# Refining a minibinder against an Actinomadura DUF2493 protein

The target, a DUF2493 domain-containing protein from Actinomadura (possibly one domain of it): MKLLVTGSRKWLDSGLVVDALCLFLYSQLNSPGDFVIVHGHCPTGADHIADLWGESHADKVKRYPAQWNLYGSAAGPMRNREMINENPNIDYVLAFPLEDSKGTRDCMAYAKEKGLTVIDLGERERF

The starting binder, 65 residues long: MSEKEAEKKSFKRLKRIMKEFLEGMKHKLSDDDEDLLEEILEADDDNTDELIEVFKRIMKRIKKQ

Co-folded model of the target and the binder:
């Protein structure tokens, strides 16, 4: 199983990220194949939480840092496309957007355009 | 927050995650799979093994489509 994690650099609820990854991992017990995580390697937020979890629990962690020095403001969107295009066998996208998460929503939109299933775990307004 | 309250919060997160998964997958679910959403919502107490077994069954059906 291959999961793409995308989310806000300001995402604080590590419990939700960990619980989601654990649910998918446990669903694959006694199944053949590796458990692989793909993320954008942001130093904070959902990517960082998934990276730390993946080092202990995933068979492989694939990291796609944005190349800000080379591409400036285009680096984030370019990394999102590279990440998805290099991984055509992504089973599910786990998304952790906050209200104003432009980079996360760009990744979600491109994933949907490529026919990937996006699971939106962003914080809901209300209760 | 007590340990009991933290465990209840984690169980609620798992139910929410499974509900959002079914929402993302709803165009690929059959009529038989709609009863699984009710099973998730009606899961009694903190039975995570039951939730995981339900989730495995859903994923197996989706893979066969």
């Amino acid at each position: 199983m291959k999961l793409l994690v995308t989310g806000s650099r300001k995402w604080l609820d590590s419990g939700l990220v960990v619980d989601a990854l654990c649910l998918f991992l446990y669903s694959q017990l006694n199944s053949p194949g590796d458990f692989v995580i793909v993320h954008g390697h942001c130093p904070t937020g959902a990517d960082h939480i998934a990276d730390l979890w993946g080092e202990s629990h995933a068979d492989k962690v694939k990291r796609y840092p944005a190349q800000w020095n080379l591409y400036g403001s285009a680096a984030g969107p370019m990394r999102n496309r590279e990440m998805i295009n290099e991984n055509p066998n992504i089973d599910y996208v786990l998304a952790f957007p906050l209200e104003d998460s432009k980079g996360t929503r760009d990744c979600m939109a491109y994933a949907k355009e490529k026919g990937l299933t996006v699971i939106d775990l962003g914080e809901r307004e209300r209760f | 927050m007590s340990e009991k309250e933290a465990e209840k919060k984690s169980f609620k997160r798992l139910k929410r995650i499974m509900k959002e998964f079914l929402e993302g997958m709803k165009h690929k679910l059959s009529d038989d799979d709609e009863d699984l959403l009710e099973e998730i919502l009606e899961a009694d107490d903190d039975n995570t093994d039951e939730l995981i077994e339900v989730f495995k069954r859903i994923m197996k059906r989706i893979k066969k489509q």

The site combined a target helix running from Gly15 to Gln28 with nearby strands carrying Tyr92 and Val118 to Asp120. The binder met this surface with its first and third helices.

All structures and binding changes described here came from a prediction model, and none was measured. Each variant carried one replacement and was compared with the incumbent, the best design up to that point.

## Along the target's strand edge

Gly24→Tyr put a large ring where the binder had only grazed the target's Thr117 and Val118. The variant scored below the incumbent. The tyrosine packed against Val118 and Ile119, but binder Phe21 lost Ile119, and binder Met25 and Lys28 both lost Thr117. The ring probably held its neighbours away from the strand.

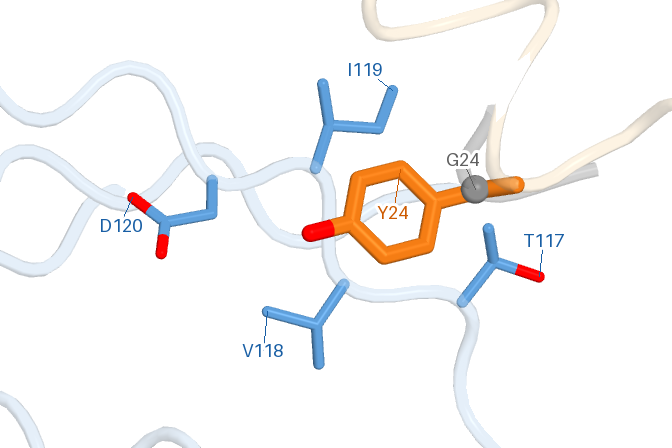
Gly24→Tyr beside target Thr117 to Asp120, with the old side chain in gray, the new one in orange and target residues in blue. Here and below, any dashes link polar atoms that lie close in one sampled model; the text counts only contacts that most of the models share.

Binder Glu20 lay against the target's Leu121 and formed a salt bridge with its Arg124. With Glu20→Gln, the modelled interaction got stronger, and this variant became the incumbent. The salt bridge was gone, but the glutamine kept Leu121, packed against target Asp120 and hydrogen-bonded to its backbone. An amide can donate a hydrogen bond, and it may sit more comfortably beside an aspartate than another acid does.

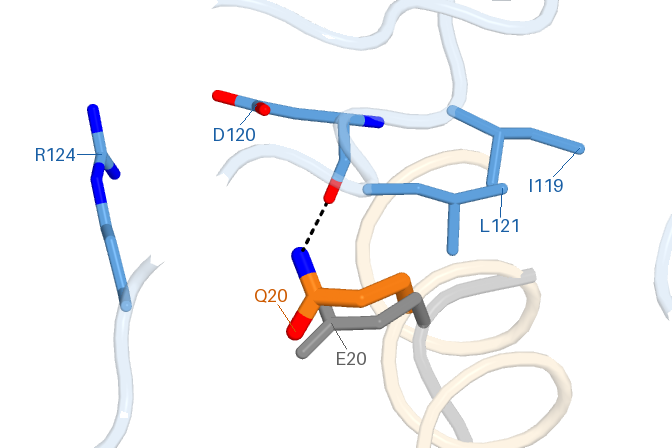
Glu20→Gln with target Ile119, Asp120, Leu121 and Arg124.

Lys28→Tyr replaced a binder loop residue that hydrogen-bonded to target Thr117. It was predicted to be harmful. The tyrosine lay on Thr117 and Val118 and bonded to the Val118 backbone, but the whole binder shifted. At the other end of helix 1, Arg13 lost its packing on target Gly15 and Leu16, and Arg16 lost its bond to target Leu121. The local gains apparently did not repay those distant losses.

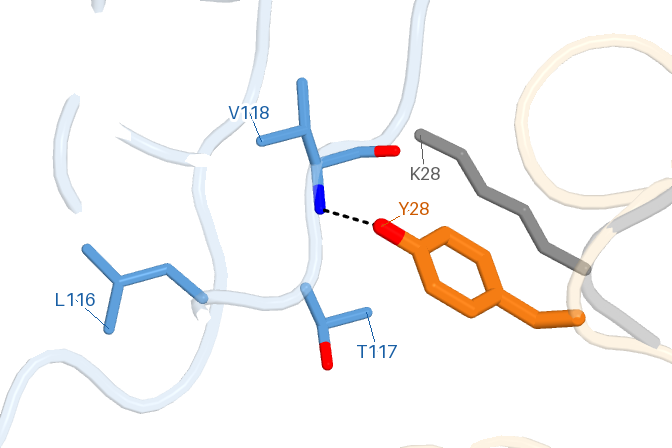
Lys28→Tyr near target Leu116, Thr117 and Val118, with the old binder overlaid on the new pose.

## Around target Tyr26 and Tyr92

Near the end of the binder, Lys63 brushed the target's Gln28, Ser31 and Pro32. Lys63→Asp scored level with the incumbent and was not kept. The aspartate made a hydrogen bond to Gln28, but such a bond at the rim may be worth little, since water offers an alternative.

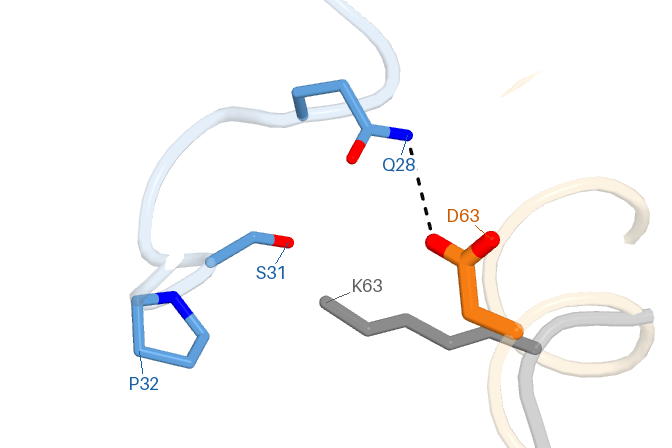
Lys63→Asp with target Gln28, Ser31 and Pro32.

Met25→Trp enlarged a binder side chain that rested on target Thr117. The modelled interaction got much weaker. No reliable binding arrangement emerged, so the new contacts could not be read. One possibility is that the rigid indole did not fit a space that flexible methionine could adapt to.

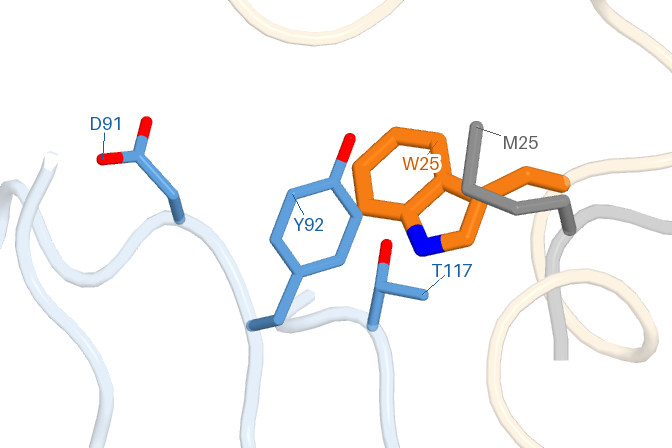
Met25→Trp near target Asp91, Tyr92 and Thr117, with the variant placed on the earlier design's pose.

On binder helix 3, Ile52 touched the target's Leu23. Ile52→Phe was expected to help, and it was carried forward. The ring spread across Cys22, Leu23 and Tyr26 of the target. Binder Glu53 also gained packing and a hydrogen bond with Tyr26, while binder Ser10 bonded to target Asp19. The larger side chain seems to have covered hydrophobic surface that isoleucine left open.

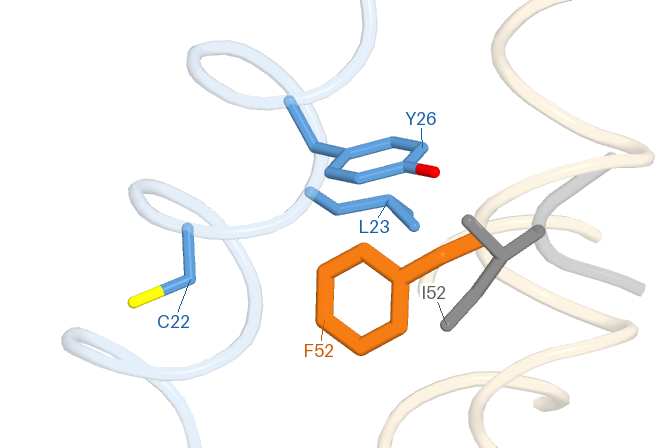
Ile52→Phe with target Cys22, Leu23 and Tyr26.

Met59→Gln made a polar residue of one that sat against the target's Phe24, Ser27 and Tyr92. This variant scored above the incumbent and took its place. The glutamine gave up Phe24 but stayed against Ser27 and Tyr92, adding a hydrogen bond to the tyrosine. Binder Lys63 gained a bond to target Gln28, while binder Met25 lost contact with Tyr92. With serine and tyrosine hydroxyls nearby, this spot plausibly suits an amide of about methionine's length.

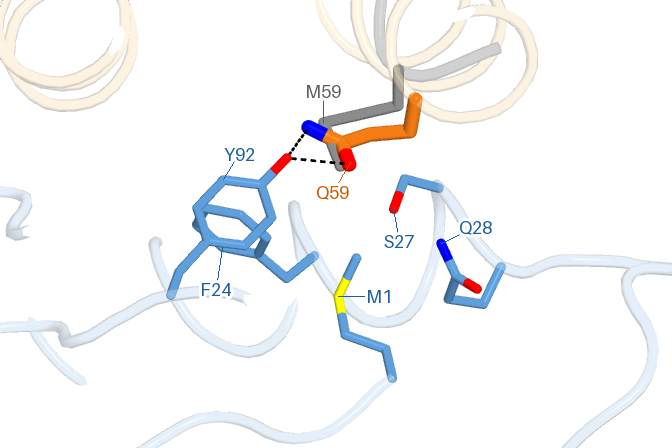
Met59→Gln among target Met1, Phe24, Ser27, Gln28 and Tyr92.

One helical turn along, binder Ile62 made only glancing contact with target Tyr92. Ile62→Arg was predicted to be very harmful. The arginine did pack against Tyr92 and hydrogen-bond to it, yet binder Glu53 lost its hold on target Tyr26, and binder Ile17 lost target Leu23. Accommodating the long, charged side chain may have disturbed how both binder helices sat.

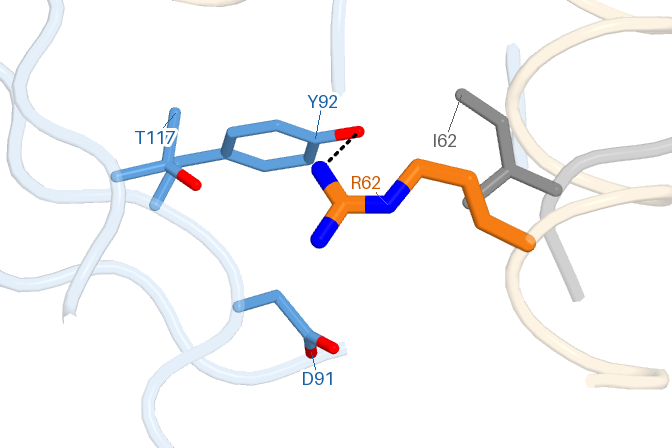
Ile62→Arg beside target Asp91, Tyr92 and Thr117.

## Across the middle of the interface

Leu14→Gln changed a binder residue that only skimmed the target's Asp19 and Leu23. The modelled interaction got weaker. The glutamine found no consistent partner on the target, and binder Lys56 came away from target Tyr26. The leucine may have mattered mainly by supporting the binder's own hydrophobic core.

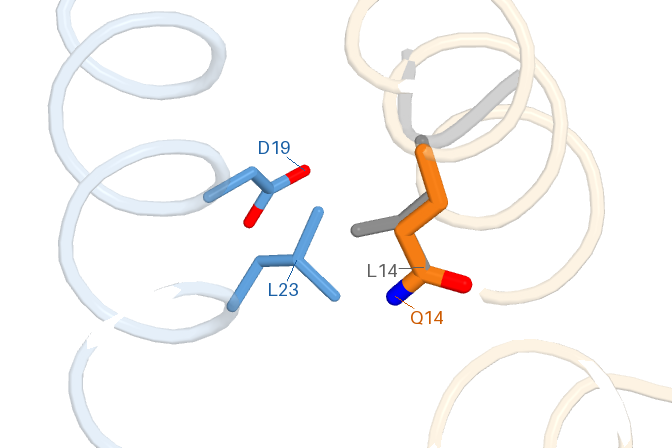
Leu14→Gln with target Asp19 and Leu23.

Binder Gly24, lying lightly against target Thr117, Val118 and Ile119, was changed again in Gly24→Leu. The replacement was expected to hurt. The leucine packed on Thr117 and Ile119, but three binder contacts with the target disappeared: Gln20 packing on Asp120, Phe21 on Phe24, and Met25 on Thr117. As with tyrosine here, the added bulk came at the neighbours' expense, suggesting that the helix needs to pass close to the strand.

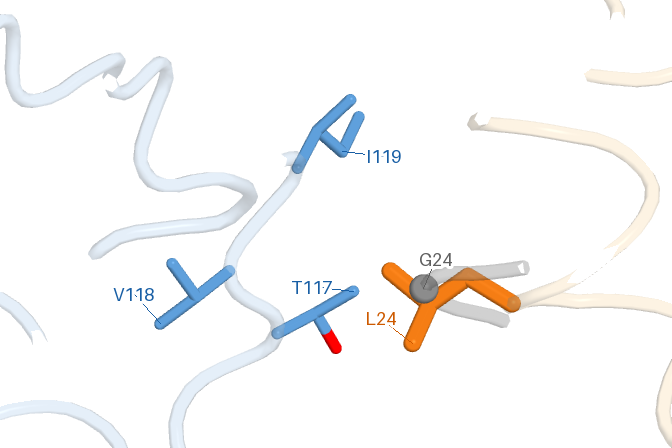
Gly24→Leu against target Thr117, Val118 and Ile119.

Binder Lys56 lay along the target's Tyr26 and Ser27. Lys56→Met, which kept a long side chain but removed its charge, scored far below the incumbent. The methionine retained only Ser27, and binder Glu53 lost both its packing and its hydrogen bond with Tyr26. The lysine may have done double duty, covering the ring while holding the oppositely charged Glu53 in position.

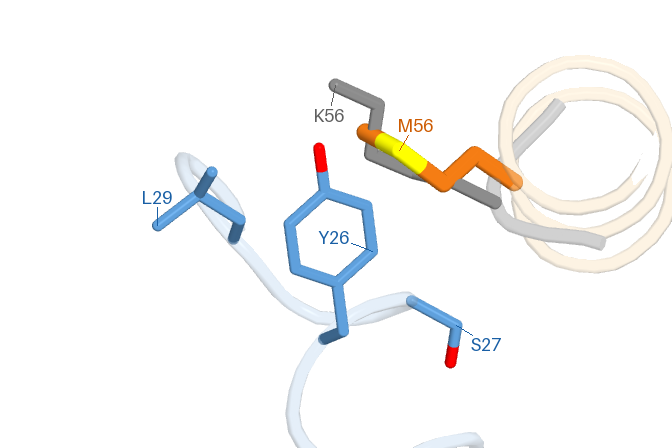
Lys56→Met with target Tyr26, Ser27 and Leu29.

Phe55→Lys put a charge where the binder's ring had nestled against target Leu23, Phe24 and Ser27. Here the modelled interaction got far weaker. The lysine made no lasting contact with the target, and the binder moved. Its Phe52 left Leu23, and its Met25 and Lys28 left Thr117. The phenylalanine was probably a central anchor, in a patch too hydrophobic for a charged group.

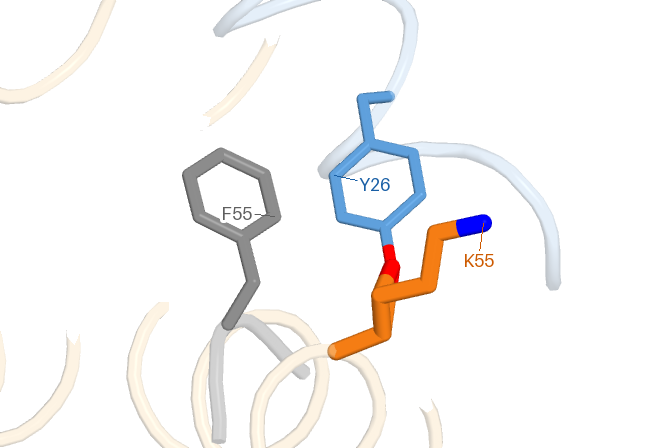
Phe55→Lys near target Tyr26, with the old binder overlaid on the new pose.

## Early helix 1 and the tip of helix 3

Binder Arg16 hydrogen-bonded to the backbone of target Leu121 and Gly122. Arg16→Lys was predicted to be harmless but no improvement, so arginine stayed. The lysine bonded to the same stretch of backbone and packed against target Leu16 and Leu121. Either long, positive side chain seemed able to do this job.

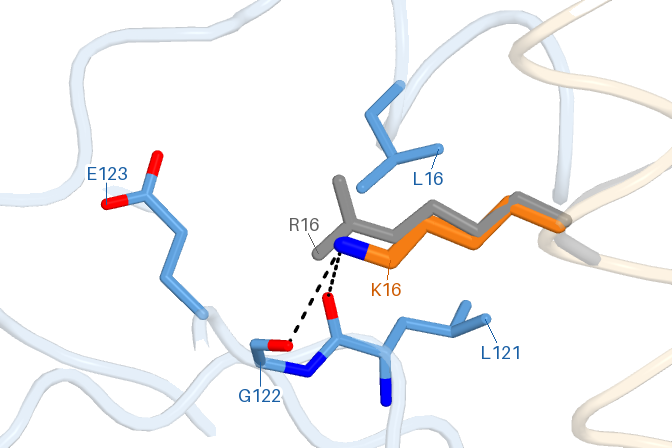
Arg16→Lys with target Leu16, Leu121, Gly122 and Glu123.

Met18→Ile altered a binder position that only just reached target Leu23. The replacement was expected to help, and the variant became the new incumbent. Isoleucine touched Leu23 just as lightly, and binder Ile17 actually lost its packing on that residue. The contacts did not explain the gain.

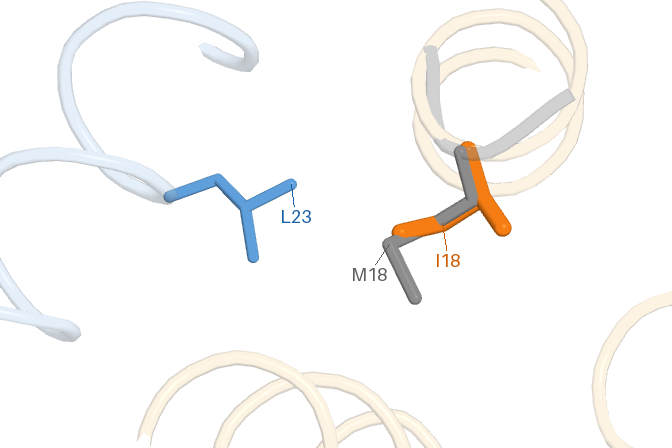
Met18→Ile beside target Leu23.

Binder Lys12 had no regular contact with the target. Lys12→Arg left the modelled interaction about the same and was set aside. The arginine found no partner either, as might be expected of a conservative change outside the interface. Binder Arg13 picked up a salt bridge with target Asp13, without evident benefit.

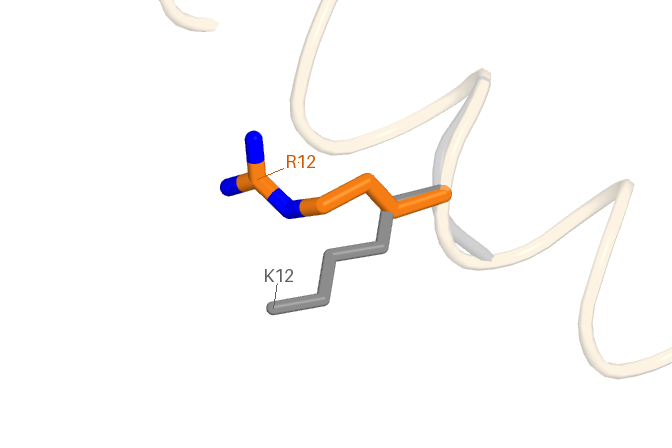
Lys12→Arg, with no target residue close enough to be drawn.

Lys63→Asp came up again, now that the binder's lysine was hydrogen-bonded to the backbone of target Pro32. It scored about even with the incumbent, which remained in place. The aspartate bonded to target Gln28 instead, and a few contacts came and went elsewhere. In both backgrounds, this peripheral position appeared indifferent to the charge reversal.

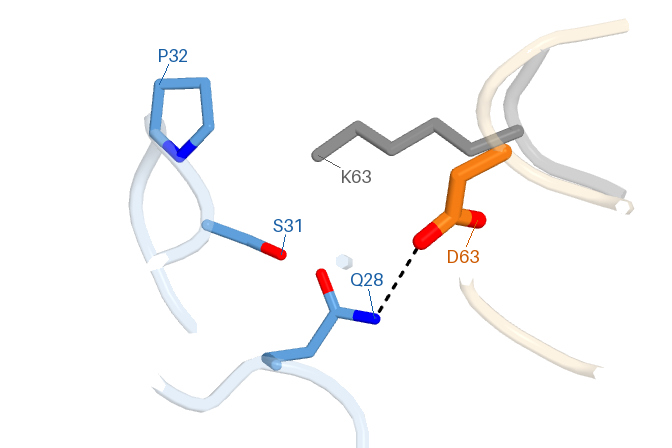
Lys63→Asp near target Gln28, Ser31 and Pro32.

Binder Arg13 stretched over the target's Gly15, Leu16 and Asp19 and formed a salt bridge with Asp19. Arg13→Leu was expected to hurt badly. The leucine still touched Leu16 and Asp19 but could not pair with the acid, and the binder slid into a different pose. Binder Ser10 lost its bond to Asp19, while binder Arg16 and Ile17 came off Leu16. A new salt bridge from binder Lys9 to Asp19 did not compensate. Arginine's combination of reach and charge probably fixed this end of the helix.

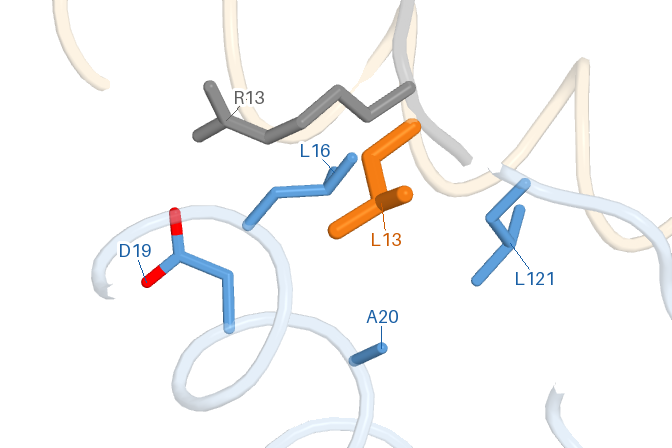
Arg13→Leu near target Leu16, Asp19, Ala20 and Leu121, with the old binder overlaid on the new pose.

## What this surface asks of a binder

The best design combined Met18→Ile, Glu20→Gln, Ile52→Phe and Met59→Gln. It scored far above the starting binder, and its interface was predicted with confidence.

Its sequence: MSEKEAEKKSFKRLKRIIKQFLEGMKHKLSDDDEDLLEEILEADDDNTDELFEVFKRIQKRIKKQ

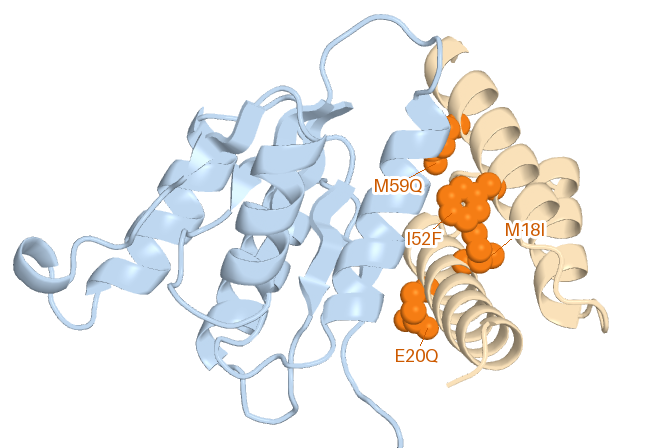
The final complex, with the target in pale blue, the binder in pale orange and the side chains that differ from the start as orange spheres.

The predictions favor a hydrophobic centre. Phenylalanines at binder positions 52 and 55 covered the target helix around Leu23, Phe24 and Tyr26. Binder Ile17 and Phe21, which were never varied, added packing from helix 1. Beside them, leucine was preferred to glutamine at 14, and isoleucine to methionine at 18.

Around that centre, they favor specific polar partners on the binder: Arg13 for target Asp19, arginine or lysine at 16 for the Leu121 and Gly122 backbone, Gln20 for the Asp120 backbone, and Gln59 for Tyr92. Lys56 and Glu53 together held target Tyr26. Binder positions 12 and 63 tolerated the replacements tried.

The predictions argue against bulk at binder Gly24, large rings at 25 or 28, a positive charge at 55 or 62, and hydrophobic replacements for Arg13 or Lys56. On this target, a new contact was often a poor trade when it displaced those the binder already made.